The starting design is a 125-residue nanobody (VHH) directed at L-2-amino-thiazoline-4-carboxylic acid hydrolase from Bacillota, and the model finds no convincing way to seat it on that target. All structures and outcomes here are computed predictions, and real binding may differ.

Target sequence: MGNTKDDKHLRDVHIMAERLAILYYRMVKNIIAEVGEERAEELVKKIIWEYGTDCGLNARKHVESLGEEAKLENFHLGNDLPSVGWTLEDDRILYCPFADTWKKLDFEKWGRLYCFVDQAKYEGYNPDLRCFHDKNVLDGDDYCIIRVEEPNENES

Starting nanobody: QVQLVESGGGLVQTGGSLRLSCAASGRISKNMIMGWFRQAPGKEREFVSSIIWSSGSTFYANSVKGRFTISRDNAKNTVYLQMNSLKAEDTAVYYCAAMVLLMGNARIPSAYHYWGQGTQVTVSS

The two are predicted to dock like this:
Amino acid sequence: MGNTKDDKHLRDVHIMAERLAILYYRMVKNIIAEVGEERAEELVKKIIWEYGTDCGLNARKHVESLGEEAKLENFHLGNDLPSVGWTLEDDRILYCPFADTWKKLDFEKWGRLYCFVDQAKYEGYNPDLRCFHDKNVLDGDDYCIIRVEEPNENES
Amino acid sequence: QVQLVESGGGLVQTGGSLRLSCAASGRISKNMIMGWFRQAPGKEREFVSSIIWSSGSTFYANSVKGRFTISRDNAKNTVYLQMNSLKAEDTAVYYCAAMVLLMGNARIPSAYHYWGQGTQVTVSS
């Protein structure tokens, strides 16, 4: 992108993503300090699932307000976050600003729990959908792959 | 990497038709959405139409519904925008763009990672 406006959008998204990732980091560290790692993991998973479900329900509401059904192919009509700050090669995610921030903070294990927002989001959007991280850079992979399945998507 | 090249723009009278083409080089993933955007002088880039590569499902801005048709040719890695009943307000630079299906809102330019250089469409009254 050589457009100055597009360069600004990229920087703005990266700044906001970094700020959110640092907030998550500090919240989780304080939860760990108060209740220990085992209980912190349970609480963080619950928090992320509820948050992701809220995001999914909001996306469903927006799609339905446009007169469309909450099918997977219509998810793009929702108001999910812009992806301009992510680097893609085909369907592989080579750079994620959230993951990059958590790697710099040596926080990959706990950052990985945030990624369950995707599972919760797609299930909140449509309870028949299932989301999988086939690969994740916070698990040590070279890139992320996110796959979403509909029941009966292989039936004609 | 995907490179996009638009063609088919030009000068046309009100009520006329044009067909835009967007040739994609490189690999088009089944999870991609191809889109058309337009930008009139002094205005923001706005959504025109999109197509999900794998399913062929199509989407349109309200201002072009019934007049514009998006389609694809898998063999040629090409997306088309058939523009009928053209109006003066359709005058703009038209851009082809691509995004991954699961990576944002296809009606918003910032969700698209690959862009062509644009082709001018001018509708004279």

Residues are numbered sequentially along each chain, not by an antibody scheme. Every substitution is in the binder, and each candidate is built on and compared with the template, the best design so far.

The first candidate makes Val100Gly and Arg107Leu in CDR3, where neither old residue has contacts that can be assigned. Predicted binding is far better, and this becomes the template. The nanobody now settles into place, with Leu107 against the target's helical Leu77 and Gly100 just grazing the target's Leu88. Trading a long, charged side chain for a hydrophobic one plausibly suits a leucine surface, though the two substitutions cannot be credited separately.

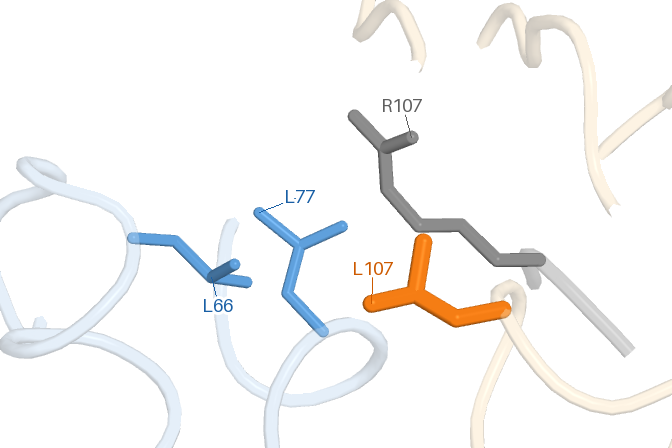
Arg107Leu near the target's Leu66 and Leu77, with the old side chain in gray, the new one in orange and target residues in blue. Only one of the repeated predictions is pictured each time, with dashes for its possible hydrogen bonds; the description keeps to bonds found in a majority of the models.

Next comes Asn105Leu, at a CDR3 residue that lies against the target's loop residue Asn79 and hydrogen-bonds to it, backbone included. The candidate is predicted to bind far worse and is dropped. It has no reliable placement, so no new contacts can be read. Leucine lacks asparagine's hydrogen-bonding amide, which this particular template may depend on.

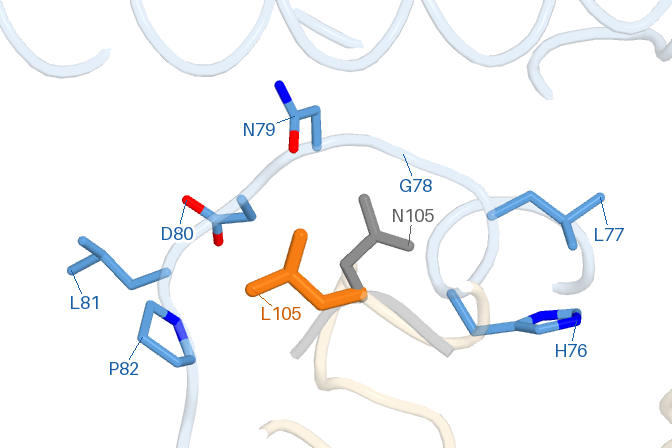
Asn105Leu beside the target's stretch from His76 to Pro82.

Phe59Val in CDR2 is then paired with Tyr112Phe in CDR3. Phe59 rests on the target's Leu66, Glu68 and Leu77, while Tyr112 only brushes the target's Val84. Far worse binding is predicted, and the template stays. The binding position again becomes uncertain. Shrinking Phe59 is the likelier cause, since it has more contact to lose, but the pair does not prove it.

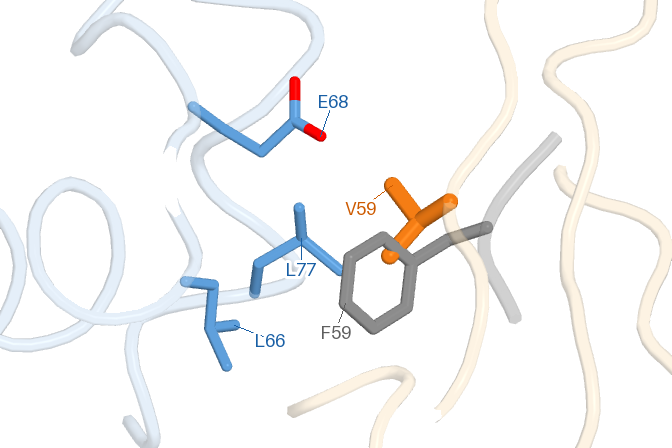
Phe59Val with the target's Leu66, Glu68 and Leu77.

Phe59Met and Asn105Tyr together alter the ring on the target's leucine patch and the amide at the target's Asn79. This candidate is predicted to bind far worse, and neither substitution is kept. The model cannot place it with confidence. Flexible methionine may be a poor substitute for a flat ring, or tyrosine may be too bulky beside the loop.

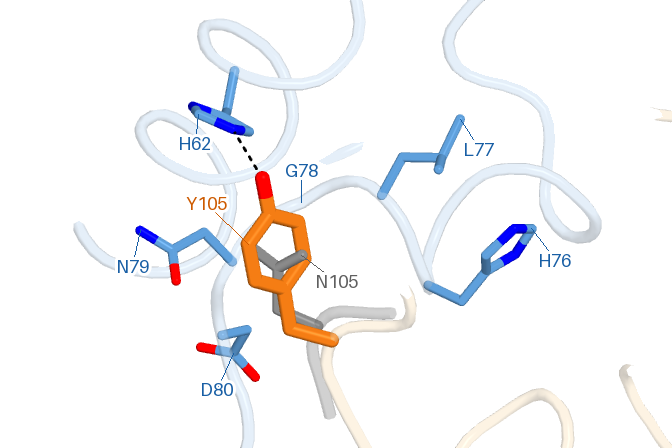
Asn105Tyr near the target's His62 and His76 to Asp80.

The following candidate carries Ala106Ser and His113Arg, both in CDR3. Ala106 touches the target's His76 and shares a backbone hydrogen bond with it. His113 lies on the target's Ser83, Val84 and Leu88 and hydrogen-bonds to the backbone of Ser83 and Trp86. The pair is predicted to bind better, and both enter the template. Ser106 retains alanine's contacts and adds hydrogen bonds to the backbone and side chain of His76. Arg113 exchanges the histidine's contacts for a hydrogen bond to the Val84 backbone, and the binder's Met103 leaves the target's Leu88. Serine's hydroxyl is an attractive explanation, adding polar contacts with little bulk, but its effect is not isolated.

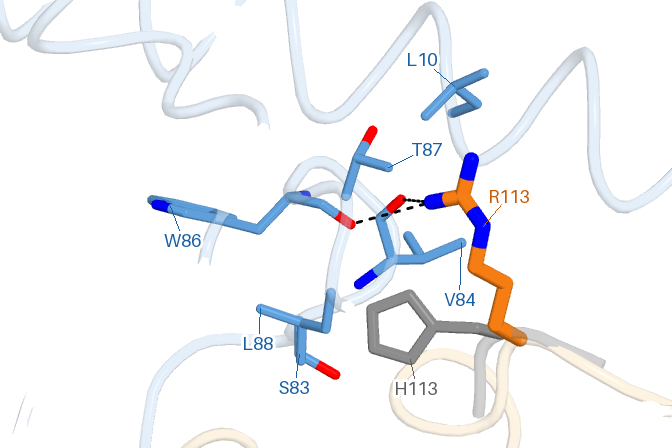
His113Arg among the target's Ser83, Val84, Trp86, Thr87 and Leu88.

Asn105His and Ala111Asn follow, again in CDR3. In this template Asn105 hydrogen-bonds to the target's Asn79 and Gly78 backbone, and the backbone of Ala111 bonds to the target's Ser83. The prediction is for worse binding, so both are discarded. Yet His105 reaches the target's His62, Leu77 and Asn79, and Asn111 adds contacts with Pro82 and the Ser83 backbone. Meanwhile the binder's Leu102 loses its backbone hydrogen bond to the target's Tyr122. Gains at the substituted sites may be outweighed by a disturbance elsewhere in the loop.

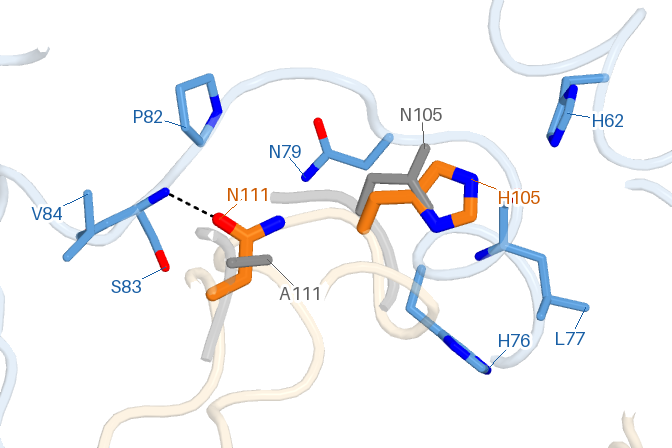
Asn105His and Ala111Asn with the target's His62, Leu77, Asn79, Pro82 and Ser83.

Asn105Asp and Ser110Glu introduce two acids into CDR3. Asn105 sits at the target's Gly78 and Asn79, and Ser110 skims the target's His9, Pro82, Ser83 and Val84. Predicted binding is about the same, and the template is retained. Asp105 turns to Ser83 and the His76 backbone, while Glu110 hydrogen-bonds to His9 but approaches the target's like-charged Asp6. The binder's Ala111 also loses its bond to Ser83, so gains and costs probably cancel.

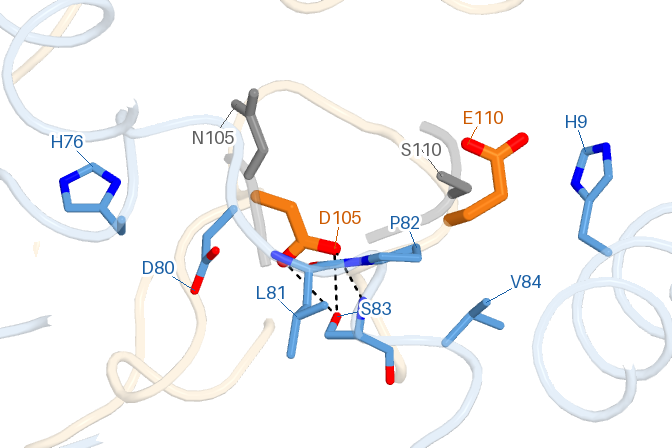
Asn105Asp and Ser110Glu with the target's His9, His76 and Asp80 to Val84.

Gly100Phe, made alone, puts a ring where glycine scarcely reaches Leu88 on a target strand. This candidate is predicted to bind better and takes over as the template. Phe100 now packs against Leu88, as does the binder's Leu102. The binder's Gly104 gains a backbone hydrogen bond with the target's Asp80, and Arg113 settles against the target's Val84. Covering a hydrophobic side chain probably helps, as may replacing a very flexible glycine within the loop.

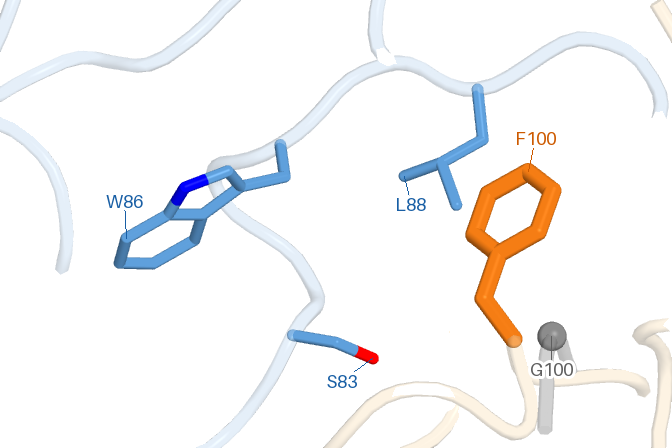
Gly100Phe with the target's Ser83, Trp86 and Leu88.

In CDR2, Ile52Val trims a methyl group from a residue resting on the target's helical Glu73 and His76. The model predicts essentially unchanged binding, and the substitution is not adopted. Val52 hardly reaches either residue. The binder's Asn31 and Ser55 gain hydrogen bonds to the target's Asp90 and Glu73, respectively, while some CDR3 contacts lapse. The extra methyl appears dispensable.

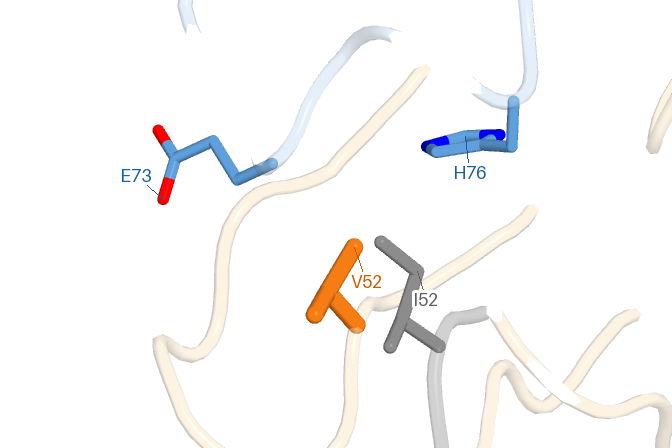
Ile52Val beside the target's Glu73 and His76.

Phe100Gly is now combined with Asn105Leu, changing the ring on the target's Leu88 and the amide bonded to the target's Asn79. Binding is predicted to be worse, and the template stands. Gly100 has little contact with Leu88, but this time Leu105 has a defined place, lying along the target's Asn79 to Pro82 with a backbone hydrogen bond to His76. Undoing the helpful Gly100Phe could explain the decline without any cost from leucine.

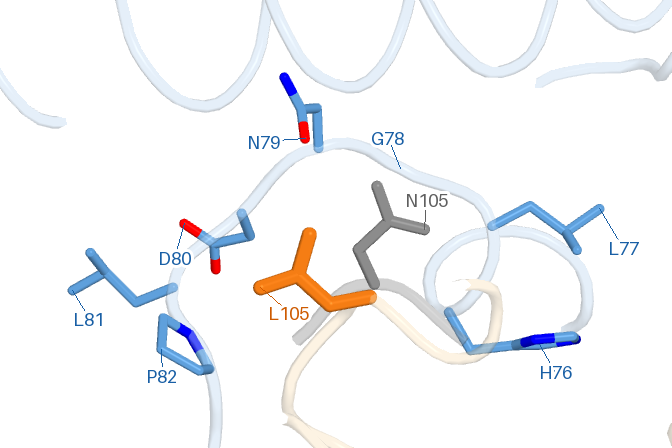
Asn105Leu along the target's His76 to Pro82.

Another candidate joins Phe59Tyr to Ser106Met. Phe59 covers the target's Leu66, Glu68 and Leu77, and Ser106 is hydrogen-bonded to the target's His76. It is predicted to bind far worse and is set aside. No dependable pose emerges. Methionine removes the hydroxyl and adds bulk at a close backbone contact, while tyrosine brings a polar group to a largely hydrophobic patch. Either could be responsible.

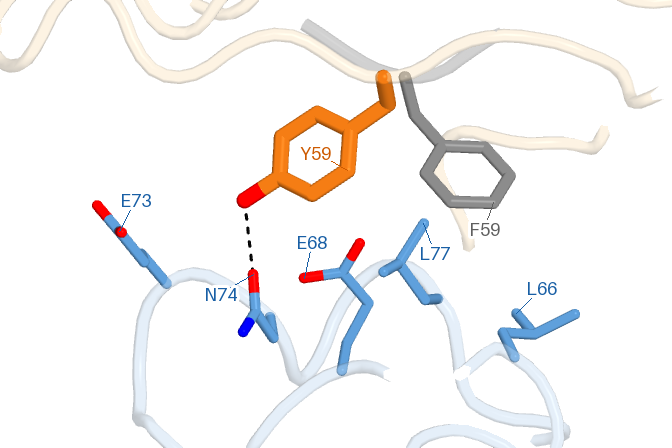
Phe59Tyr with the target's Leu66, Glu68, Glu73, Asn74 and Leu77.

Leu107Phe enlarges a side chain that packs on the target's Leu66 and Leu77. Worse binding is predicted, so leucine stays. Phe107 touches the same residues, but the nanobody shifts: its Phe59 slips off Leu66, and its Leu102 loses the target's Leu88 and the bond to Tyr122. Despite new hydrogen bonds from CDR1 and CDR2, the ring seems too large for a patch it shares with Phe59.

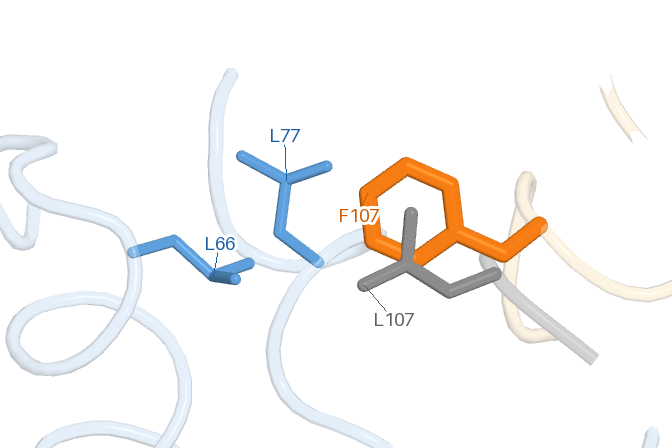
Leu107Phe against the target's Leu66 and Leu77.

Phe100Gly, Ser106Gly and Arg113Gln come together, replacing the residues that engage the target's Leu88, His76 and Val84, respectively. The result is predicted to bind far worse, and none is carried forward. In a shifted pose, Gly100 merely grazes the target's Asp90, Gly106 keeps only the backbone bond to His76, and Gln113 rests on Leu88. A salt bridge forms between the binder's Glu44 and the target's Lys5, but the binder's Leu101 and Leu102 both lose packing. Removing several supports while adding two glycines probably loosens CDR3.

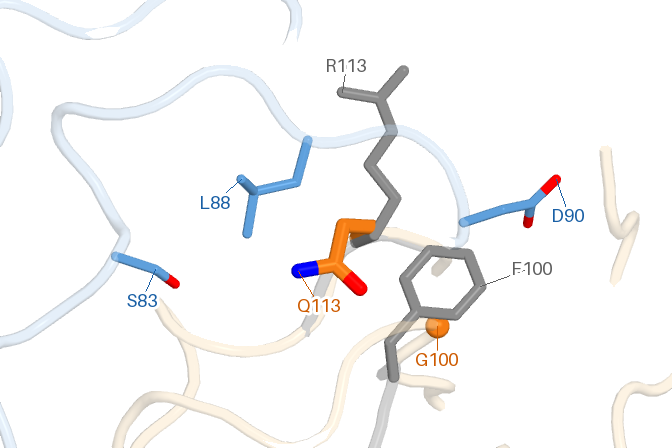
Arg113Gln and Phe100Gly near the target's Ser83, Leu88 and Asp90, with the old binder laid onto the new pose.

Phe59Val returns alongside Phe100Gln and Ser110Val. The two rings lie on the target's Leu66 patch and Leu88, and Ser110 lightly touches the target's His9, Pro82 and Val84. Here the model predicts far worse binding, leaving the template in place. Val59 holds only Leu77, Gln100 still meets Leu88, and Val110 packs on His9. The binder's Gly104 and Arg113 lose their Asp80 bond and Val84 packing, respectively. Giving up both rings at once may cost more than the His9 contact returns.

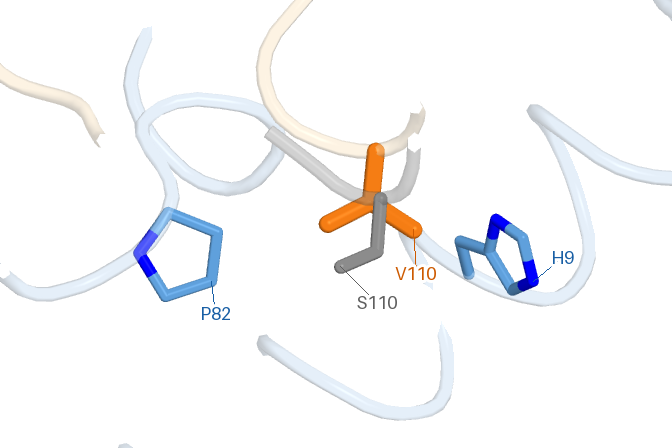
Ser110Val beside the target's His9 and Pro82.

Phe59Val is then made alone, removing the ring from the target's Leu66, Glu68 and Leu77. This design is predicted to bind worse and is not kept. Val59 reaches only Leu77, the binder's Leu107 loses Leu66, and its Leu102 loses the target's Leu88. With the substitution isolated, the likely lesson is that valine is too short to span this patch or support neighbouring packing.

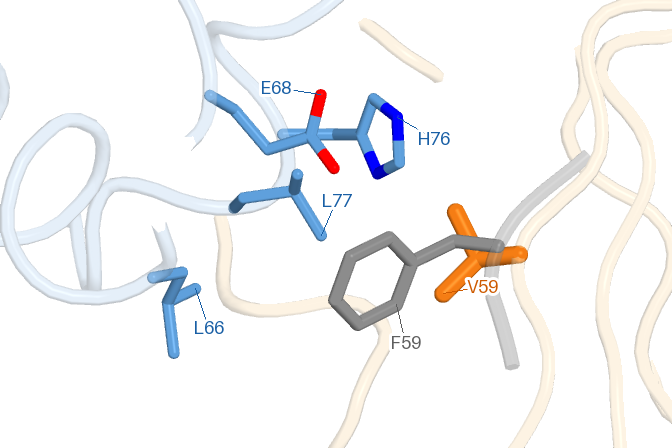
Phe59Val with the target's Leu66, Glu68, His76 and Leu77.

Ile52Val, Phe100Ser and Asn105Leu are combined next. Ile52 touches the target's Glu73 and His76, Phe100 its Leu88, and Asn105 its Asn79. The candidate is predicted to bind better and becomes the template. Val52 rests on Glu73, and Ser100 makes only glancing contacts. Leu105 lies against the target's Asn79, Asp80 and Pro82, with backbone hydrogen bonds to His76 and Gly78. The binder's Gln1, Ser55 and Met99 pick up the target's Glu89, Glu73 and Ser83, respectively, although its Leu102 and Gly104 give up some contacts. The contacts do not fully explain why leucine fares well here after its earlier showings. Both of those had Gly100, so the benefit may depend on how the rest of CDR3 is shaped.

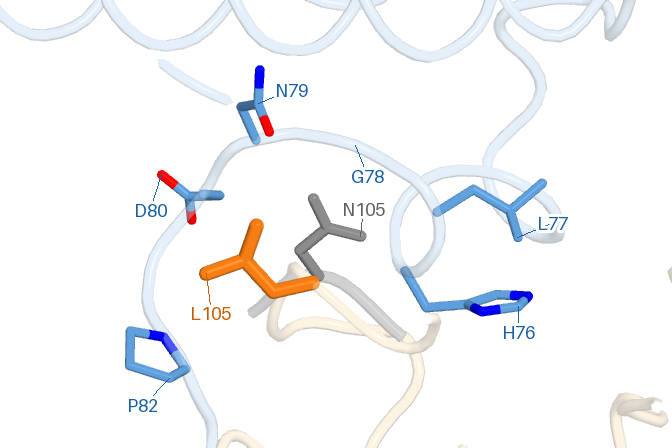
Asn105Leu with the target's His76 to Asp80 and Pro82.

That candidate is the best overall, with a confidently modelled interface and far better predicted binding than the start. It differs from the start by Ile52Val, Val100Ser, Asn105Leu, Ala106Ser, Arg107Leu and His113Arg.

Final nanobody: QVQLVESGGGLVQTGGSLRLSCAASGRISKNMIMGWFRQAPGKEREFVSSIVWSSGSTFYANSVKGRFTISRDNAKNTVYLQMNSLKAEDTAVYYCAAMSLLMGLSLIPSAYRYWGQGTQVTVSS

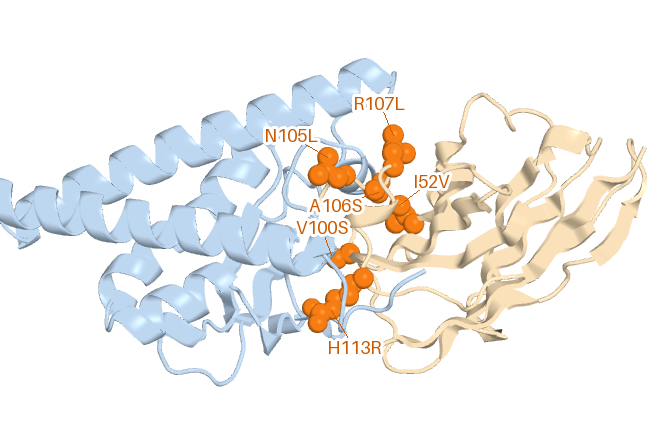
The whole final complex, with the target in pale blue, the binder in pale orange and side chains that differ from the start as orange spheres.

For this target, the predictions favor a CDR3 laid closely along the surface from His76 to Leu88. The binder's Leu101, Gly104, Leu105, Ser106 and Ala111 form backbone-to-backbone hydrogen bonds there, with the target's His76 as a hub. A small, hydrogen-bonding side chain suits binder position 106, and the favored Arg113 reaches the target's Val84, Trp86 and Thr87, though neither was tested alone. Hydrophobic side chains supply much of the packing: the binder's Phe59 and Leu107 cover the target's Leu66 and Leu77, its Leu102 meets Tyr122 and Val148, and its Met103 meets Leu81 and Trp86. At the edges, the binder's Arg27 forms a salt bridge with the target's Asp90, and its Ser55 hydrogen-bonds to Glu73.

Binder position 52 accepts isoleucine or valine, while positions 100 and 105 are best chosen together, with Phe100 and Asn105 doing well and Ser100 and Leu105, alongside Val52, doing better. The predictions argue against replacing Phe59, enlarging Leu107 to phenylalanine, returning to glycine at 100, or combinations that remove the hydroxyl at 106. Above all, they favor judging a substitution by the whole interface, because a new local contact can come at the expense of those around it.